# Fitting a nanobody to a TIGR01244 family protein

The starting design is a 115-residue nanobody that sits against two helical stretches of its target and the loop following the second. That target is a TIGR01244 family protein from Sphingomonadales, possibly just one domain of it. Every structure and outcome here comes from computer prediction, and none has been confirmed by experiment.

Target sequence: MTICKHLSPNLAVRPQLGPAEIGELAAQGFKGIINARPDDEEPGQPKSSELEAEANRHGLAYTHIPVIPGQATPDDGIRFAEALRQCDGKVISFCRSGARAASLWELAGKPQ

Starting nanobody: QVQLQESGGGLVQPGGSLRLSCAASGSISSFLLVGWYRQPPGKQREWVATINSVDLLFYADSVKGRFAISRDNAKNTVYLQMNDLKPEDTAVYYCNARDLLTGSWGQGTQVTVSS

The two are predicted to dock like this:
């Protein structure tokens, strides 16, 4: 079971996910993933490209919006809002802890 | 397309204050992000501050605690209060308003901070 915090009916945030969890997210009805974490922040971190390949295998949309902690920009907010709008269903977003993903949601105007 | 016009720039000594205004030709409350950017001499334009459609405020690290963005939707105007100004704040300041589809820039207003 995936542990996450629901920010809206269509958006949940969580800590780093692994490739094996993506099939579980698809089974739970998620339609998209937004990765807010830059690659190589810590040893053993799954690469965004690996997560994207697994998401594609399960038919999930995948967007990578890498944000350095505390440094989200308006461009990142626009990209986050676009990714949400293009998904027809529930989206899960993550970074190391989920905090950056939540910050992008706030910057985007807390979309539903 | 909404037109944006900045005003309030000028010459000020270090430690001084200025208030910039950005007047819009139409409703500014419908935009996802409205904010300020600046272009220092010889450098690329950089983000300064943003107010979003639900009135949350965001600032670049270099201006936190010194600058304050606000909005008056009845006047279709966004403000940037700049306090404790430093020489590195010298730049042309631009107003920007955008949503998912469109974005508009003002023509800019010069702020010069010199001792």
């Amino acid at each position: 079971m995936t542990i996450c915090k629901h920010l809206s009916p269509n958006l949940a945030v969580r800590p780093q996910l692994g490739p094996a969890e993506i099939g579980e997210l698809a089974a739970q009805g998620f339609k998209g993933i937004i990765n807010a974490r830059p690659d190589d922040e810590e040893p053993g971190q799954p690469k965004s490209s690996e997560l994207e390949a697994e998401a594609n295998r399960h038919g999930l949309a995948y967007t990578h919006i890498p944000v350095i902690p505390g440094q989200a920009t308006p461009d990142d907010g626009i990209r986050f809002a676009e990714a949400l709008r293009q998904c027809d269903g529930k989206v899960i977003s993550f970074c190391r802890s989920g905090a950056r993903a939540a910050s992008l949601w706030e910057l985007a105007g807390k979309p539903q | 397309q909404v037109q944006l016009q900045e005003s309030g720039g000028g010459l000020v000594q270090p430690g001084g204050s200025l208030r910039l205004s950005c007047a819009a030709s139409g409703s500014i409350s419908s935009f996802l992000l409205v904010g300020w950017y600046r272009q220092p001499p010889g450098k690329q334009r950089e983000w300064v501050a943003t107010i979003n459609s639900v009135d949350l405020l965001f600032y670049a690290d270099s201006v936190k605690g010194r600058f304050a963005i606000s909005r008056d939707n009845a006047k279709n105007t966004v403000y940037l209060q700049m306090n404790d100004l430093k020489p590195e704040d010298t730049a042309v300041y631009y107003c920007n308003a955008r949503d998912l589809l469109t974005g508009s820039w003002g023509q800019g207003t010069q702020v010069t901070v010199s001792s």

Numbering runs sequentially along each chain and follows no antibody scheme.

In CDR1, the binder's Leu32 rests on the target's Ile78 and Ala108, and Leu33 on Pro74 and Ile78. Framework residue Trp47 also meets Pro74. In CDR2, Asn52 hydrogen-bonds to the backbone of the target's Glu106 and Leu107, with Val54, Leu56 and Phe58 lying along the same region. In CDR3, Arg98 forms a salt bridge with the target's Asp75, while Leu100 covers Ala81, Glu82 and Arg85.

Each candidate carries one or more replacements in the binder and is compared with the incumbent, the best design up to that point.

## Candidate 1: positions 33, 53 and 100

Replacing leucine 33 with histidine, serine 53 with arginine and leucine 100 with isoleucine makes predicted binding weaker. No reliable placement emerges, so the new contacts are unknown. Histidine may be too polar for the target's Pro74 and Ile78, but the other replacements could equally be responsible. The starting design stays.

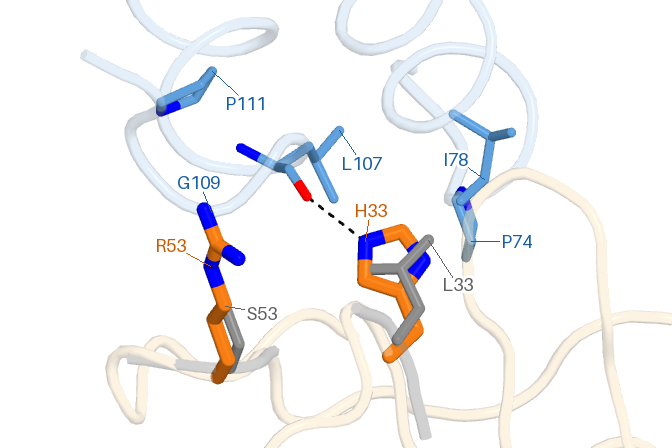
Leucine 33 to histidine and serine 53 to arginine near the target's Pro74, Ile78 and Gly109, with old side chains in gray, new ones in orange and target residues in blue. The close-ups each come from a single predicted structure, whose polar contacts are dashed; the text goes by what most predictions agree on, which may be fewer bonds.

## Candidate 2: position 32

Changing leucine 32 to methionine pushes predicted binding upward. Methionine keeps leucine's contacts with the target's Ile78 and Ala108 and also reaches Ala81. Its longer, unbranched side chain may settle more easily across this nonpolar surface. Met32 is carried forward.

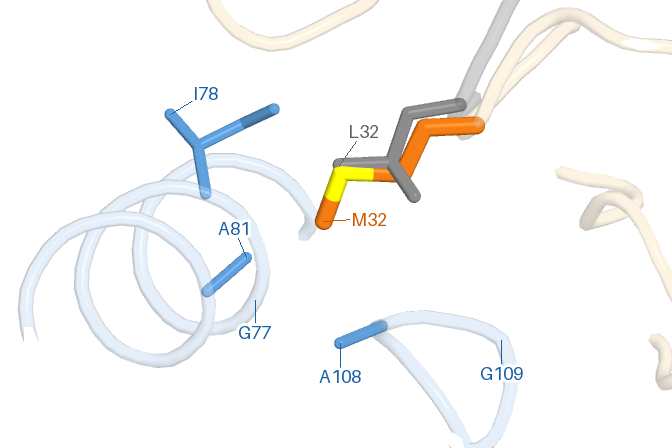
Leucine 32 to methionine beside the target's Ile78, Ala81 and Ala108.

## Candidate 3: positions 28, 32 and 98

With isoleucine 28 to valine, methionine 32 to valine and arginine 98 to histidine, modelled association is strongly disfavored relative to the incumbent. The complex has no dependable arrangement.

The binder's Ile28 has no steady contact to lose. Valine, however, lacks methionine's reach toward the target's Ala81, and histidine, shorter than arginine and usually neutral, is a poor partner for Asp75. Either could hurt, and all three replacements are dropped.

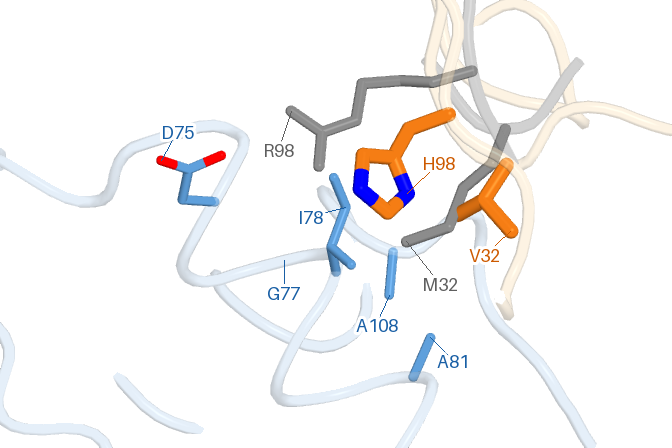
Methionine 32 to valine and arginine 98 to histidine near the target's Asp75, Ile78 and Ala81.

## Candidate 4: position 53

Predicted affinity improves with serine 53 to asparagine. Serine only grazes the target's Gly109, and asparagine lightly brushes both Ala108 and Gly109. A slightly larger polar group may suit this edge of the site, though such faint contacts explain little. Asn53 joins Met32 in the incumbent.

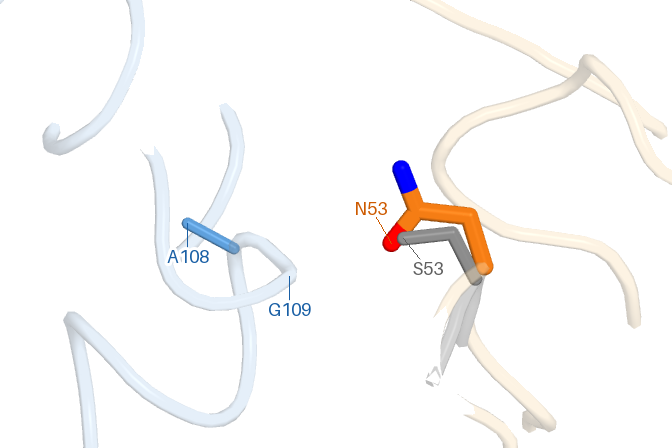
Serine 53 to asparagine next to the target's Ala108 and Gly109.

## Candidate 5: position 54

Replacing valine 54 with arginine makes computed binding much weaker. Valine rests against the target's Gly109. Arginine keeps that contact and extends to Lys110, bringing positive charges close together. Repulsion may contribute in this particular arrangement, and the incumbent keeps Val54.

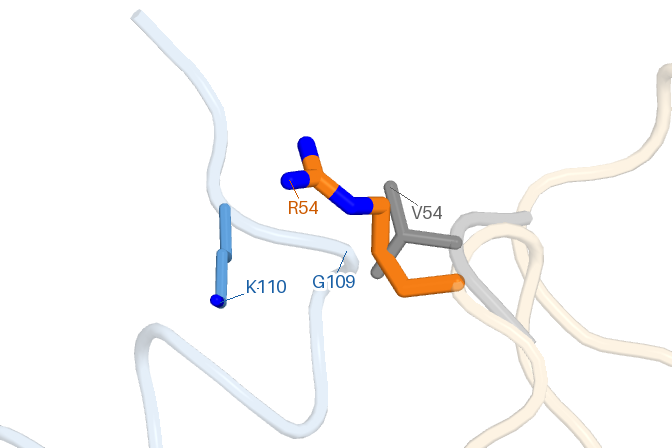
Valine 54 to arginine alongside the target's Gly109 and Lys110.

## Candidate 6: position 56

Swapping leucine 56 for isoleucine lowers predicted binding. Both side chains lie against the target's Glu106, so the contacts do not explain the difference. Isoleucine branches closer to the backbone, which might sit less comfortably in CDR2. Leu56 stays.

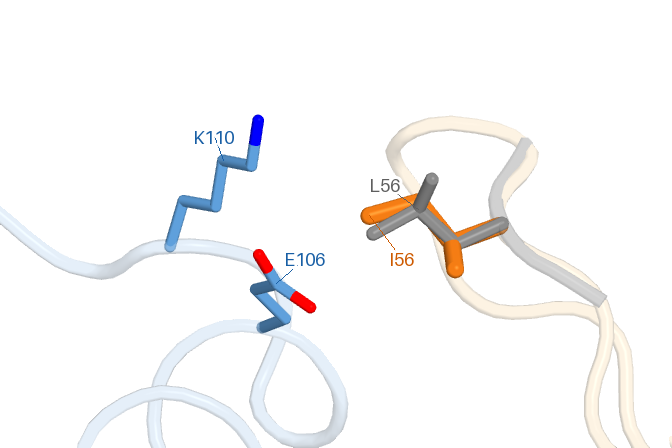
Leucine 56 to isoleucine near the target's Glu106 and Lys110.

## Candidate 7: position 32

For the binder carrying methionine 32 to leucine, modelled association is about on par with the incumbent. Leucine gives up the target's Ala81 but holds Ile78 and Ala108.

This reverses candidate 2, now with Asn53 present, and the expected penalty does not appear. Methionine's advantage therefore seems modest or dependent on its surroundings. With nothing gained by reverting, Met32 remains.

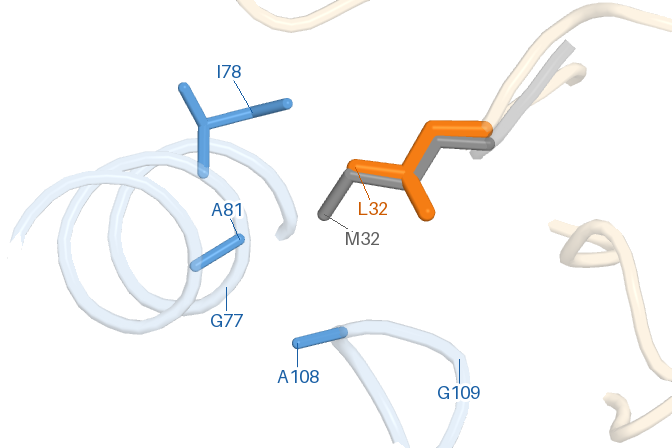
Methionine 32 to leucine beside the target's Ile78, Ala81 and Ala108.

## Candidate 8: position 99

Predicted affinity declines with aspartate 99 to asparagine. Either residue makes only glancing contact with the target's Ile78. Next door, the binder's Leu100 picks up Ile78 and loses Arg85. The missing negative charge may affect how CDR3 sits, but the contacts offer no firm explanation. Asp99 is retained.

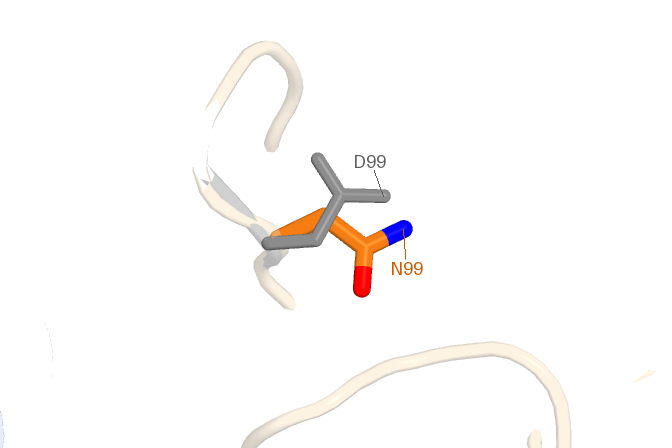
Aspartate 99 to asparagine, with no target residue close enough to be drawn.

## Candidate 9: position 53

Replacing asparagine 53 with isoleucine makes predicted binding far weaker, and the nanobody no longer finds a trustworthy position. Asparagine only skims the target's Ala108 and Gly109, so lost contact seems an unlikely explanation. Since serine also works here, CDR2 may need a compact polar residue to keep its shape. Asn53 stays.

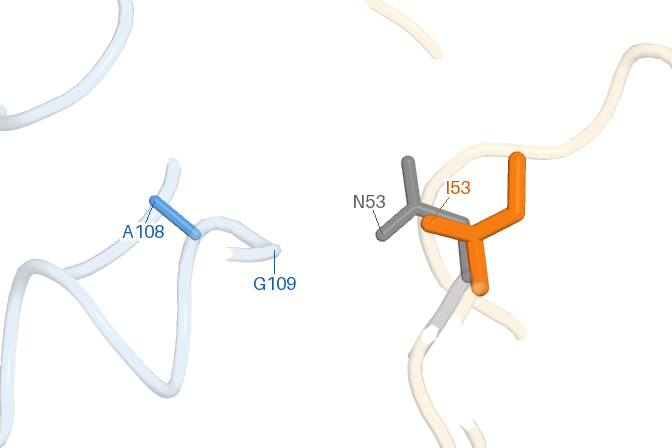
Asparagine 53 to isoleucine, laid onto the earlier design's pose near the target's Ala108 and Gly109.

## Candidate 10: positions 33, 99 and 100

Together, leucine 33 to asparagine, aspartate 99 to glutamate and leucine 100 to aspartate push computed binding sharply downward. The binder's placement becomes uncertain.

Asparagine puts a polar group where leucine covers the target's Pro74 and Ile78, and aspartate at 100 could bring a negative charge near Glu82. Both look unfavorable, although their effects cannot be separated from each other or from that of Glu99. The incumbent is unchanged.

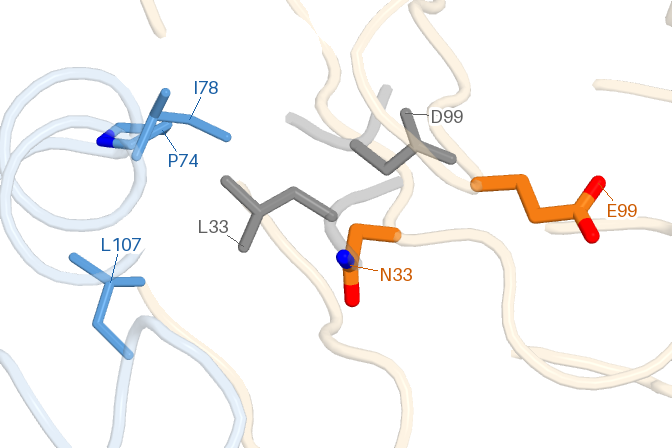
Leucine 33 to asparagine and aspartate 99 to glutamate, laid onto the earlier design's pose near the target's Pro74, Ile78 and Leu107.

## Candidate 11: positions 52, 54 and 100

For the binder carrying asparagine 52 to phenylalanine, valine 54 to glutamine and leucine 100 to alanine, predicted association is heavily disfavored. No convincing complex results.

Phenylalanine's side chain cannot reproduce asparagine's hydrogen bonding to the backbone of the target's Glu106 and Leu107. Alanine offers much less surface to the helix around Ala81, and glutamine changes the chemistry facing Gly109. The blame cannot be divided, and none is kept.

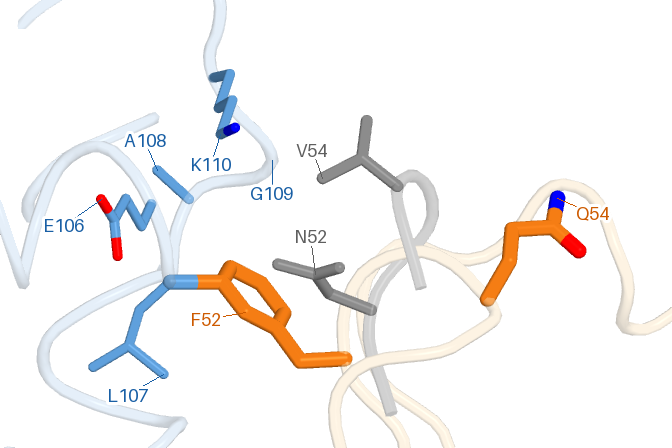
Asparagine 52 to phenylalanine and valine 54 to glutamine along the target's Glu106 to Lys110.

## Candidate 12: position 100

Expected affinity is badly compromised by leucine 100 to tryptophan. Leucine lies across the target's Ala81, Glu82 and Arg85, whereas tryptophan meets only Arg85. The broad, rigid ring probably cannot nestle against the helix as leucine does, so a larger side chain ends up covering less of it. Leu100 remains.

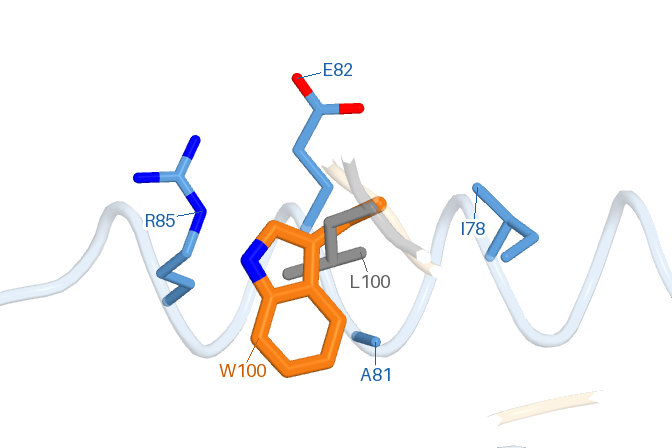
Leucine 100 to tryptophan near the target's Ala81, Glu82 and Arg85.

## Candidate 13: positions 52, 98 and 100

The combination of asparagine 52 to histidine, arginine 98 to glycine and leucine 100 to tyrosine makes predicted binding much weaker. The model cannot place this binder with any assurance.

Glycine has no side chain to pair with the target's Asp75, histidine changes the hydrogen-bonding geometry facing Glu106 and Leu107, and tyrosine may share tryptophan's trouble with bulk. Any of these could account for the drop, and the incumbent holds.

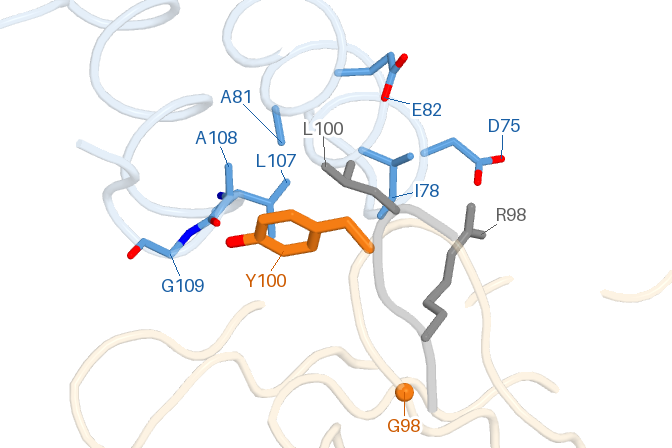
Leucine 100 to tyrosine and arginine 98 to glycine, laid onto the earlier design's pose near the target's Asp75, Ile78, Ala81 and Glu82.

## Candidate 14: positions 33, 54 and 103

Changing leucine 33 to phenylalanine, valine 54 to arginine and glycine 103 to asparagine raises predicted binding. Phenylalanine keeps the target's Pro74 and Ile78 and adds Gly77 and Leu107, spanning both helical stretches. Arg54 lies against Gly109 and Lys110 and now hydrogen-bonds to the Gly109 backbone. Position 103 has no steady contact before or after.

Elsewhere, the binder's Thr50 meets Pro74, and Leu100 trades Arg85 for Ile78. That trade also appears in candidate 8, so it cannot by itself explain either outcome.

Fuller nonpolar packing by Phe33 is a plausible source of the gain, but no candidate isolates it. Arg54 does badly alone in candidate 5, which suggests that its effect depends on the surrounding fit or is outweighed here. All three replacements enter the incumbent.

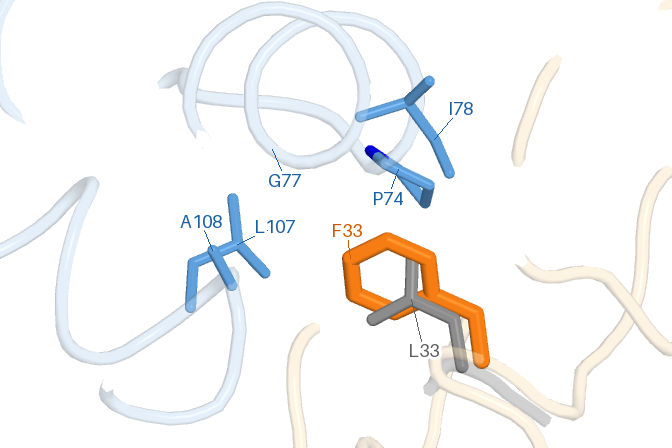
Leucine 33 to phenylalanine among the target's Pro74, Gly77, Ile78 and Leu107.

## Candidate 15: position 98

With arginine 98 to lysine, modelled association is strongly disfavored relative to the incumbent. Lysine still forms the salt bridge with the target's Asp75 and still leans on Ile78, so the contacts leave the drop unexplained. Arginine's flat guanidinium group may offer better hydrogen-bonding geometry and packing than lysine's compact amine. Arg98 stays.

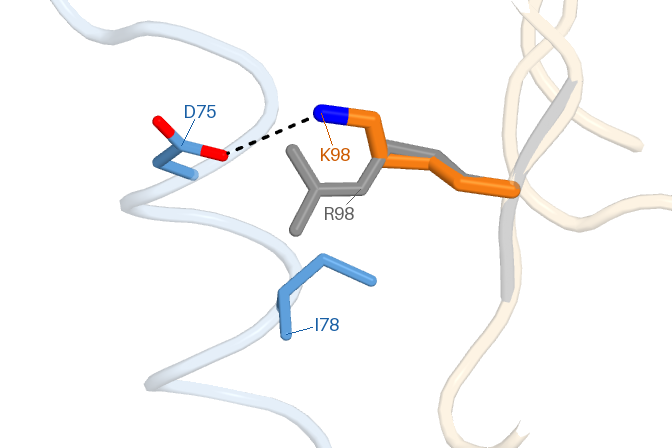
Arginine 98 to lysine beside the target's Asp75 and Ile78.

## Candidate 16: position 52

Predicted affinity falls steeply with asparagine 52 to aspartate, and no reliable binding arrangement remains. Asparagine's amide can donate hydrogen bonds to the backbone carbonyls of the target's Glu106 and Leu107. Aspartate has nearly the same shape but is charged and normally only accepts hydrogen bonds, which probably makes it a mismatch. Asn52 is kept.

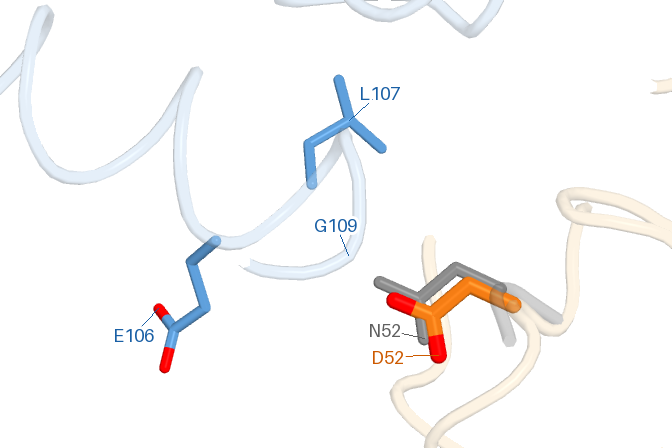
Asparagine 52 to aspartate, laid onto the earlier design's pose near the target's Glu106, Leu107 and Gly109.

## The final design

Candidate 14 is the best overall, carrying Met32, Phe33, Asn53, Arg54 and Asn103. Its interface is modelled with confidence, and it is predicted to bind far better than the starting design.

Final nanobody: QVQLQESGGGLVQPGGSLRLSCAASGSISSFMFVGWYRQPPGKQREWVATINNRDLLFYADSVKGRFAISRDNAKNTVYLQMNDLKPEDTAVYYCNARDLLTNSWGQGTQVTVSS

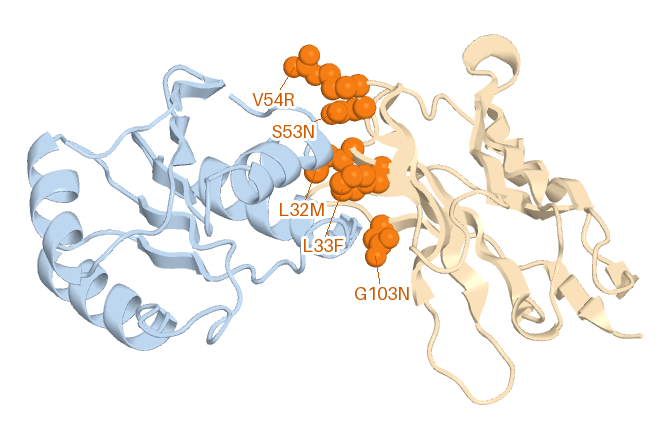
The whole final complex, with the target in pale blue, the binder in pale orange and side chains that differ from the start as orange spheres.

## What this target wants from a binder

The predictions favor nonpolar coverage of the target's Pro74, Ile78, Ala81, Leu107 and Ala108. On the binder, that means methionine or leucine at 32, phenylalanine at 33 in the best combination, and leucine at 100. Trp47, Thr50 and Phe58 complete this surface, though none is varied here.

They also favor two specific polar partners: asparagine at 52 for the backbone of the target's Glu106 and Leu107, and arginine at 98 for Asp75. Even close relatives, aspartate and lysine respectively, are predicted to bind much more weakly.

At the margins, the predictions prefer binder residues Asn53, Leu56 and Asp99, and support Arg54 only in company with Phe33 and Asn103. They argue against isoleucine at 53 and tryptophan at 100 and, less conclusively because those replacements come in groups, against polar side chains at 33 or 100.